Designing a minibinder for Fusobacterium NADH-quinone oxidoreductase subunit E

The target is NADH-quinone oxidoreductase subunit E from Fusobacterium, or one domain of it: MISKEFYKELEEFIENLPDKKDDVKILNFVVEKLDSIPKEVQKFIANKTGILEISIENTINFYPKFRNKVSDLKEVIICTGMICGQMNGHKIYKELMEMLEVDSNGISKNRKIILLTKRCLGRCKKAPNISIDGEIYSLVNLKNIKKILGL

The starting design is an 80-residue minibinder: GSYYDLSDEEKEKRQKEYVKEVKKMVKNSKLLKIKELIVERDDDKFYAVIVFTTGSKIYLSEFEESENKAKKVLEEYKNQ

Folding the sequences together gives this model.
Amino acid sequence: MISKEFYKELEEFIENLPDKKDDVKILNFVVEKLDSIPKEVQKFIANKTGILEISIENTINFYPKFRNKVSDLKEVIICTGMICGQMNGHKIYKELMEMLEVDSNGISKNRKIILLTKRCLGRCKKAPNISIDGEIYSLVNLKNIKKILGL
Amino acid sequence: GSYYDLSDEEKEKRQKEYVKEVKKMVKNSKLLKIKELIVERDDDKFYAVIVFTTGSKIYLSEFEESENKAKKVLEEYKNQ
């Protein structure tokens, strides 16, 4: 879910750019804030700047740092704070990297999943936790992780 | 069994054991490449963090009350 605060910050960033059509700088800002470039944000940029959506897509695809940040990926977030780590959260993360064969940007081989980490998902007493597109699963282990992911 | 119910001495012991375990895991992995070791601040809480080249993070400590204490955890990791 992309917040109204983000869109306000993005609008202010664009308004303050010397060249309001500098899509590379705009996309860098988006990646710095969201670590992704959701399609709805691409549309927002286009509407705000007058840059065609296809031109934004071409810029994204030209730069590896952007290409792997498209948000139509399923987001799998592993809790790697120390509490979850003491309950093997770090091992779950490593297993997922290997099982999904993630690339240098955390994207699975089939290009459908992005693997991310977060310090805390708010369920520390039920550690380790993961989030799949915002839905939290607790007491994750090597035995249940494939079932939780539908693999 | 809650971590938060442990004495400070037991918390420190578990944190040190965890640092050793993470170091071993990273050394044995071809996929986990360290980009940097940082202290991450959240209000008045400080965390010792490994940042990987994918941007993913592993937290080596629960919150520390000062930046210097978090830096000591990072030095502990480096010295394994």

The site joins a helical face of the target, from Met82 to Glu98, with neighbouring loops and a strand carrying Thr117 and Lys118. The binder's first helix lies along that face, the following loop covers Tyr93 and Met97, and its third strand forms backbone hydrogen bonds with Thr80 and Thr117. Throughout, residues numbered 80 or higher are the target's, and the others are the binder's.

All structures and binding outcomes here are computed predictions, and none comes from an experiment. Each trial modifies the best design so far, called the reference.

1. What follows from D42G and L60H? Asp42 in the first strand forms a salt bridge with Arg119, while Leu60 in the third grazes Met82. Prediction: The variant is predicted to bind worse. Gly42 has no lasting contact and His60 remains marginal, so the lost charge pair is the likelier cause.

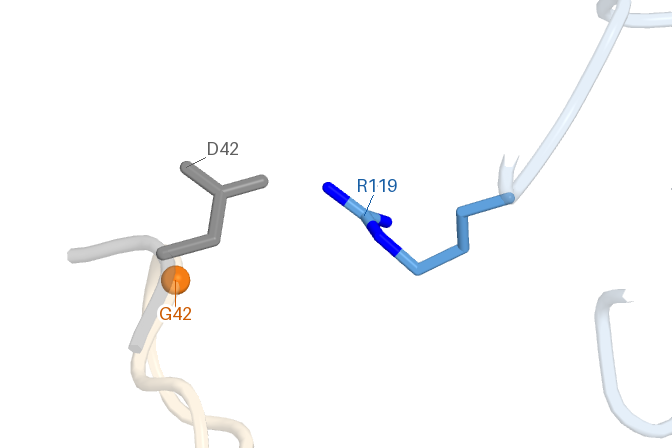
D42G beside Arg119, with the old side chain gray, the new one orange and target residues blue. Only one of the repeated predictions is pictured each time, with dashes for its possible hydrogen bonds; the description keeps to bonds found in a majority of the models.

2. How do M25Y and T53H fare? Met25 in the first helix rests against His90 and Lys94, and loop residue Thr53 brushes Ser104. Prediction: Predicted binding is reduced. Tyr25 keeps both partners and adds Lys91, while His53 still only brushes Ser104. These contacts do not explain the decline.

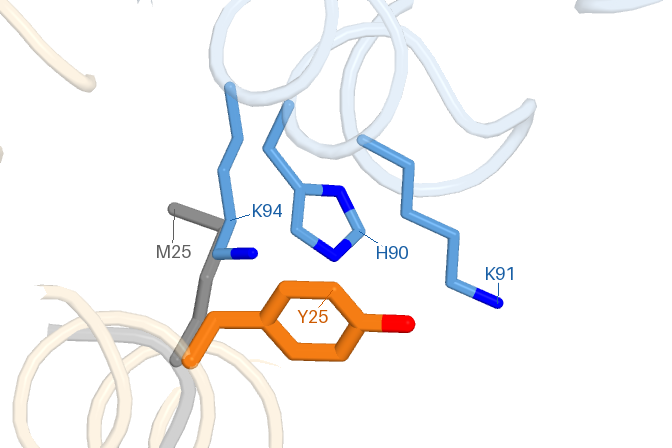
M25Y with the target's His90, Lys91 and Lys94.

3. What about M25E with L31M? Met25 again starts against His90 and Lys94, and loop residue Leu31 against Met97 and Glu98. Prediction: Predicted binding is essentially unchanged, and the reference stays. Glu25 forms a salt bridge with Lys94, and Met31 extends to Glu101 and Val102. The cost of ordering flexible side chains may offset the added contacts.

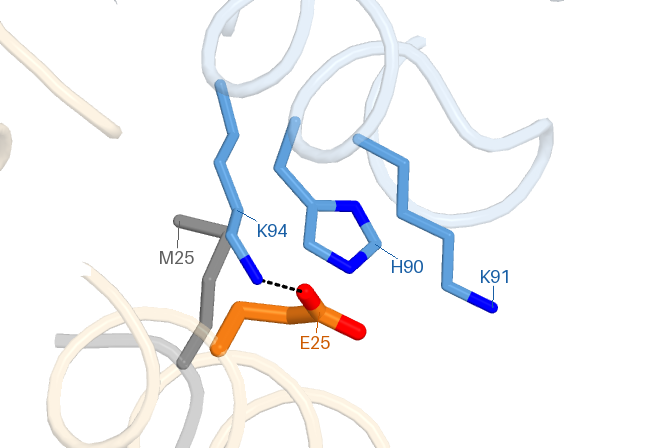
M25E with the target's His90, Lys91 and Lys94.

4. What happens with Y18K, T54N and L60T? Tyr18 in the first helix covers Met82, Gly85 and His90, loop residue Thr54 meets Ser104, and Leu60 grazes Met82. Prediction: This design is predicted to bind far worse. It has no reliable placement on the target. Exchanging a broad ring for a flexible, charged chain is a plausible cause, though the three effects cannot be separated.

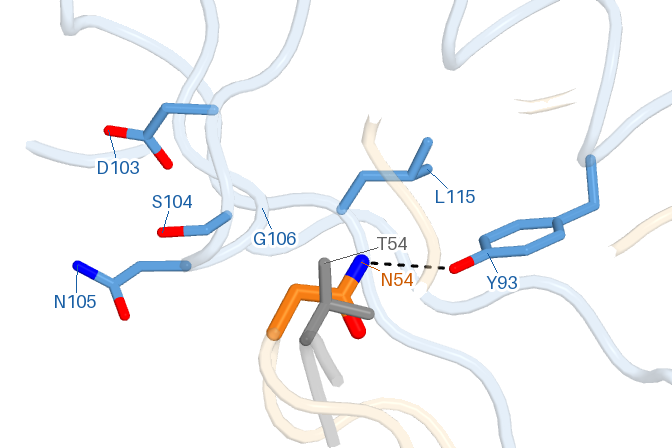
T54N near the target's Tyr93 and the loop from Asp103 to Gly106.

5. How does the third strand take Y59K and E62N? Tyr59 pairs its backbone with Thr80 and lies against Gly81 and Arg119, while Glu62 skims Met82 and Ile83. Prediction: The pair is predicted to be very harmful. The binding geometry becomes uncertain, perhaps because lysine removes an aromatic surface and brings positive charge close to Arg119.

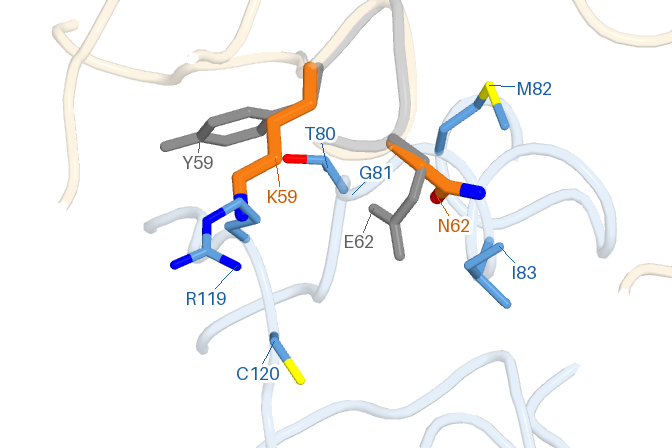
Y59K and E62N laid onto the reference pose, near the target's Thr80, Met82, Ile83 and Arg119.

6. What do Q15E and L31Q do? Gln15 in the first helix touches Met82, and Leu31 touches Met97 and Glu98. Prediction: Predicted binding is reduced. Glu15 stays against Met82 and Gln31 hydrogen-bonds to the backbone of Met97 and Glu98, but the binder's Tyr47 loses its hydrogen bond to Arg119. That loss, or the cost of placing a charge against methionine, may outweigh the new bonds.

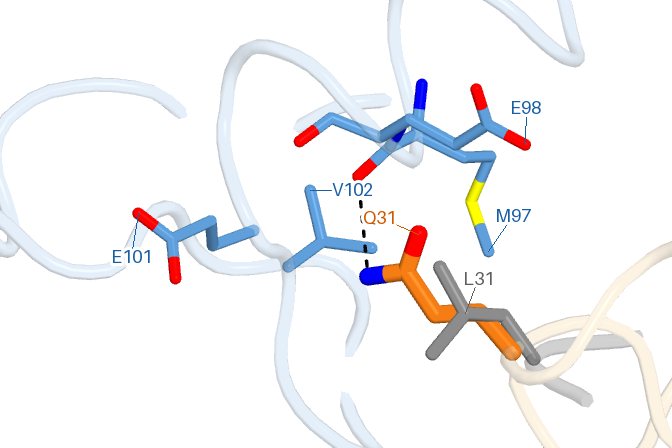
L31Q with the target's Met97, Glu98, Glu101 and Val102.

7. What if two rings change, through Y18W and Y59F? Tyr18 covers Met82, Gly85 and His90, and Tyr59 contacts Thr80, Gly81 and Arg119. Prediction: Together they are predicted to be harmful. Trp18 adds Gln86, while Phe59 keeps its backbone bond with Thr80 but no longer packs against it. The contacts offer no clear explanation.

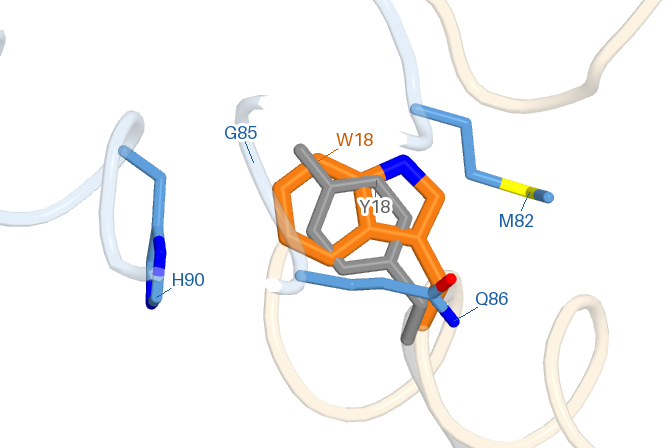
Y18W with the target's Met82, Gly85, Gln86 and His90.

8. Where do S2Y, M25D and L31R lead? Ser2 in the N-terminal loop has no regular partner, Met25 touches His90 and Lys94, and Leu31 touches Met97 and Glu98. Prediction: The design is predicted to bind better and becomes the reference. Tyr2 reaches Cys124 and Lys125. Asp25 hydrogen-bonds to His90 and forms a salt bridge with Lys91, while Arg31 pairs with Glu101 and bonds to the Val102 backbone. Matched charges and added surface may both contribute.

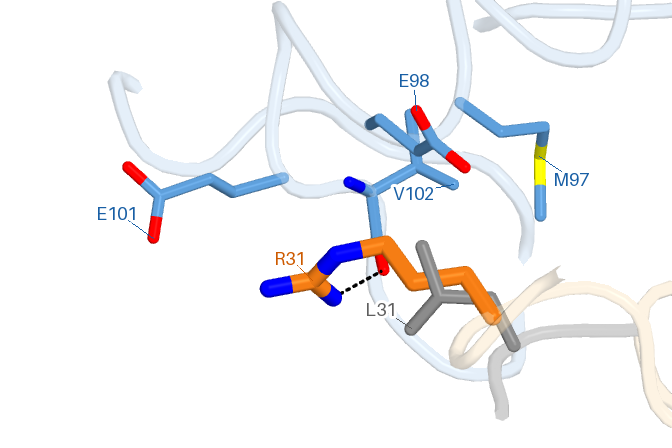
L31R with the target's Met97, Glu98, Glu101 and Val102.

9. What comes of N28S and Y59W? Asn28, late in the first helix, hardly reaches Lys94, and Tyr59 sits against Thr80, Gly81 and Arg119. Prediction: Predicted binding is improved, and both substitutions are carried forward. Ser28 hydrogen-bonds to Lys94. Trp59 keeps the backbone pairing, and its packing shifts from Thr80 to Lys118. The new bond, the broader ring or both could be responsible.

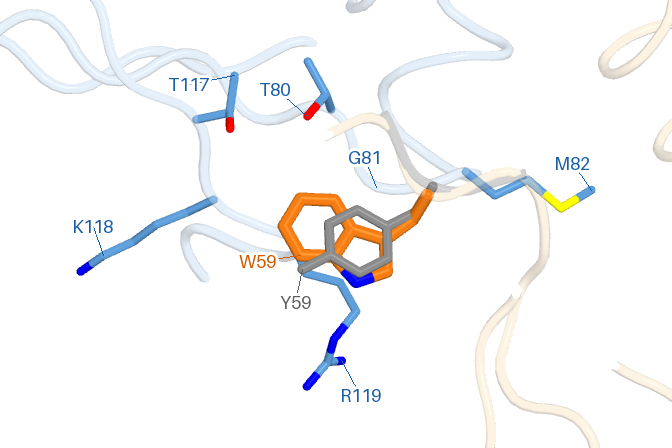
Y59W with the target's Thr80, Gly81, Lys118 and Arg119.

10. How do K57Q and I58M play out in the third strand? Lys57 makes backbone hydrogen bonds with Thr80 and Thr117, and Ile58 leans on Thr80. Prediction: The pair is predicted to be harmless but no improvement, and is not kept. Gln57 preserves the backbone bonds. Met58 adds His90 and Tyr93, a gain possibly cancelled as the binder's Glu21 loses its salt bridge with Lys91.

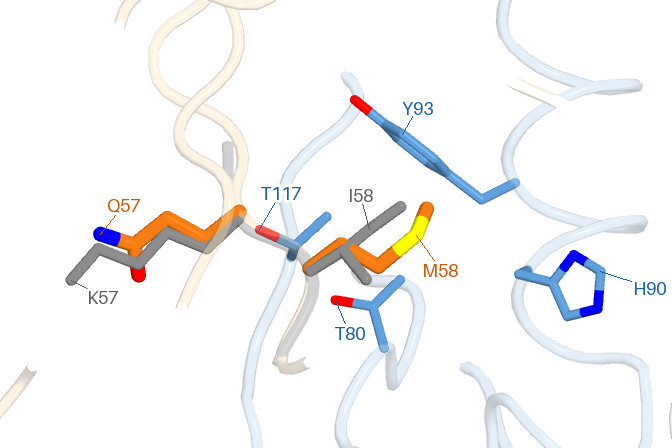
K57Q and I58M with the target's Thr80, His90, Tyr93 and Thr117.

11. What is the effect of L32V and E62Y? Loop residue Leu32 nestles among Tyr93, Lys94 and Met97, and Glu62 now touches Ile83. Prediction: Predicted binding is greatly reduced. Val32 retains only Met97, and Tyr62 shifts to Met82. Valine is probably too short to fill this largely hydrophobic patch, although Tyr62 may share the blame.

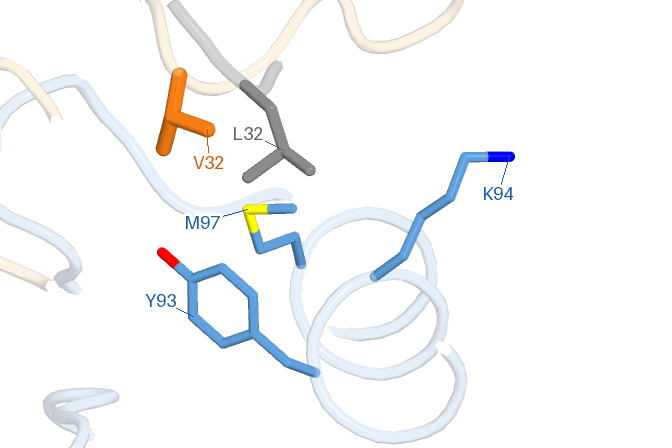
L32V with the target's Tyr93, Lys94 and Met97.

12. What should we expect from Q15M and S56G? Gln15 rests on Met82, and Ser56 in the third strand on Tyr93 and Thr117. Prediction: The pair is predicted to be helpful and enters the reference. Met15 only grazes Gln86, Gly56 scarcely meets the serine's former partners, and Trp59 gains packing against Thr80. Glycine might let the strand settle, but the mostly thinner contacts leave the gain unexplained.

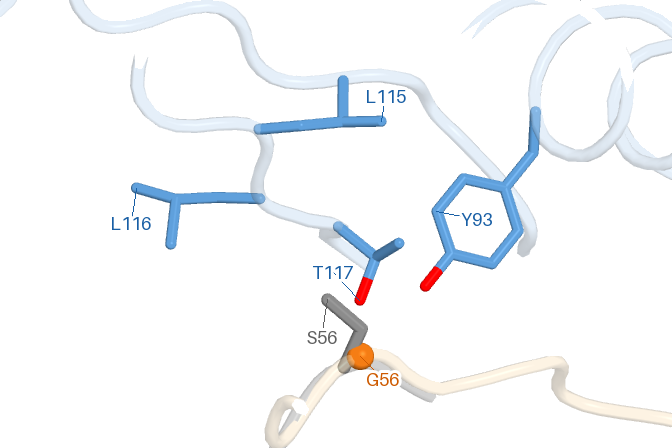
S56G with the target's Tyr93, Leu115, Leu116 and Thr117.

13. How does the first helix respond to Y18F, E21D and D25P? Tyr18 now covers Gly85, Gln86 and His90, while Glu21 and Asp25 each touch His90 and form a salt bridge with Lys91. Prediction: The variant is predicted to bind far worse. No dependable arrangement of the complex emerges. Proline removes a charge and may distort the helix, and the shorter acid and missing hydroxyl could add to the damage.

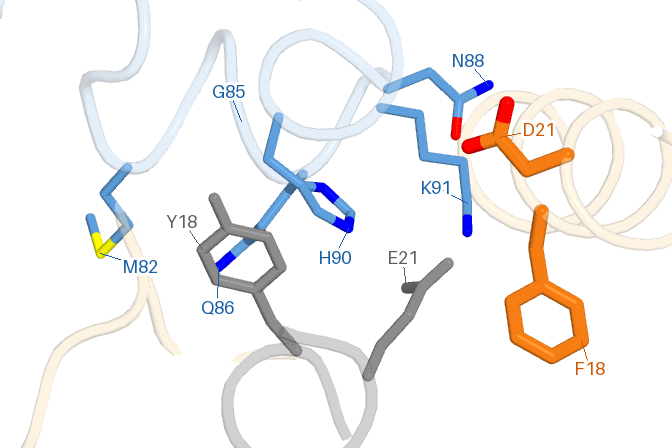
Y18F and E21D laid onto the reference pose, near the target's Gly85, Gln86, His90 and Lys91.

14. What about the loop substitutions K30N and T54L? Lys30 lightly touches Glu98, and Thr54 fits against Ser104 and Gly106. Prediction: They are predicted to be strongly harmful. Asn30 has no steady partner, Leu54 trades Gly106 for Met97, and Glu21 loses its packing on His90 and Lys91. A bulkier residue against this target loop may shift the binder.

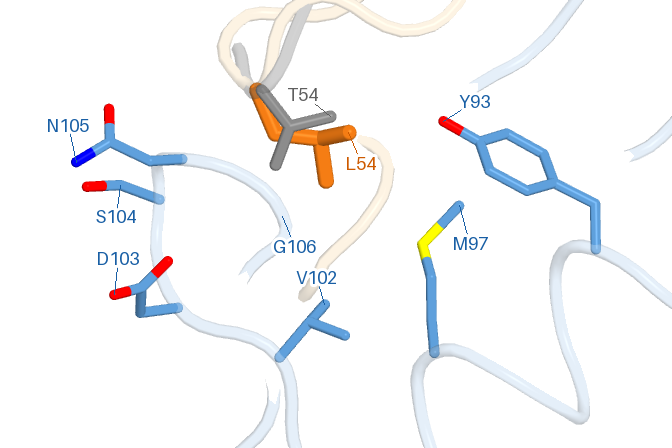
T54L with the target's Tyr93, Met97, Ser104 and Gly106.

15. What do Y47D and W59S bring? Tyr47 in the second strand lies against Arg119 and hydrogen-bonds to it, while Trp59 spans Thr80, Gly81, Lys118 and Arg119. Prediction: Predicted binding is reduced. Asp47 forms a salt bridge with Arg119, but Ser59 packs only against Gly81, and the backbone bond to Met82 disappears. One new charge pair apparently cannot replace two rings.

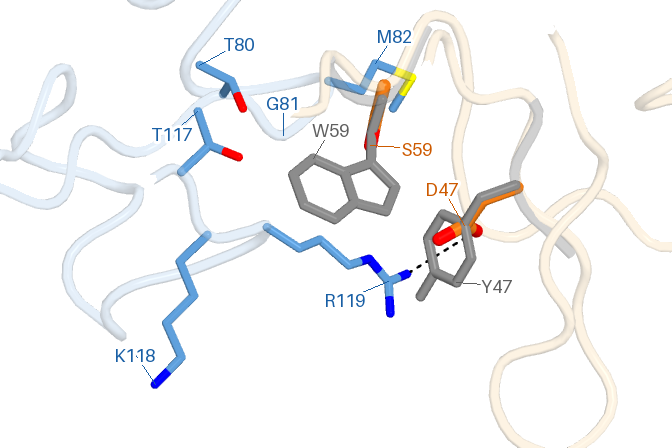
W59S and Y47D with the target's Thr80, Gly81, Lys118 and Arg119.

16. How do Y18T and D42E compare with the reference? Tyr18 lies over Gly85, Gln86 and His90, and Asp42 meets Arg119 through both packing and a salt bridge. Prediction: This design is predicted to bind worse. Thr18 hardly reaches those three residues, and Glu42 keeps the bridge without the packing. A looser fit at either position could account for it.

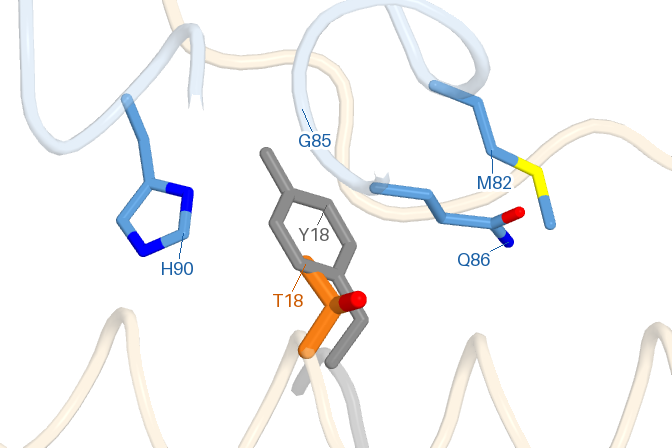
Y18T with the target's Met82, Gly85, Gln86 and His90.

The best design comes from trial 12 and is predicted to bind far better than the start, with a confidently modelled interface. It carries S2Y, Q15M, M25D, N28S, L31R, S56G and Y59W: GYYYDLSDEEKEKRMKEYVKEVKKDVKSSKRLKIKELIVERDDDKFYAVIVFTTGGKIWLSEFEESENKAKKVLEEYKNQ

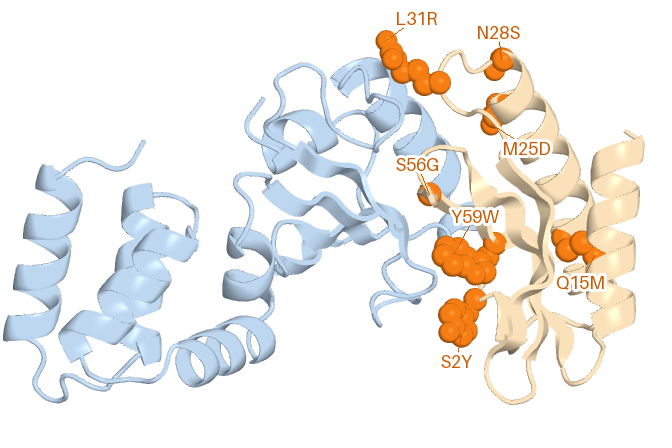
The final complex, with the target pale blue, the binder pale orange and side chains that differ from the start as orange spheres.

What, then, does this target want? Because substitutions always come in groups, each positional preference is an inference. The predictions favor a strand whose positions 57 and 59 make backbone bonds around Thr80, with tryptophan at 59, tyrosine at 47 and aspartate at 42 gathered about Arg119. Glycine suits position 56. Along the helix they favor tyrosine at 18 over Gly85 and His90, acids at 21 and 25 facing Lys91, and a small hydrogen-bonding residue at 28 beside Lys94. In the loops they favor arginine at 31 for Glu101, leucine at 32 for Tyr93 and Met97, compact threonine at 54, and tyrosine at 2 for Cys124 and Lys125.

The predictions disfavor combinations that replace Tyr18 or Thr54, shorten Leu32, put proline in the helix, or strip away the rings beside Arg119. Extra contacts alone do not reliably improve predicted binding.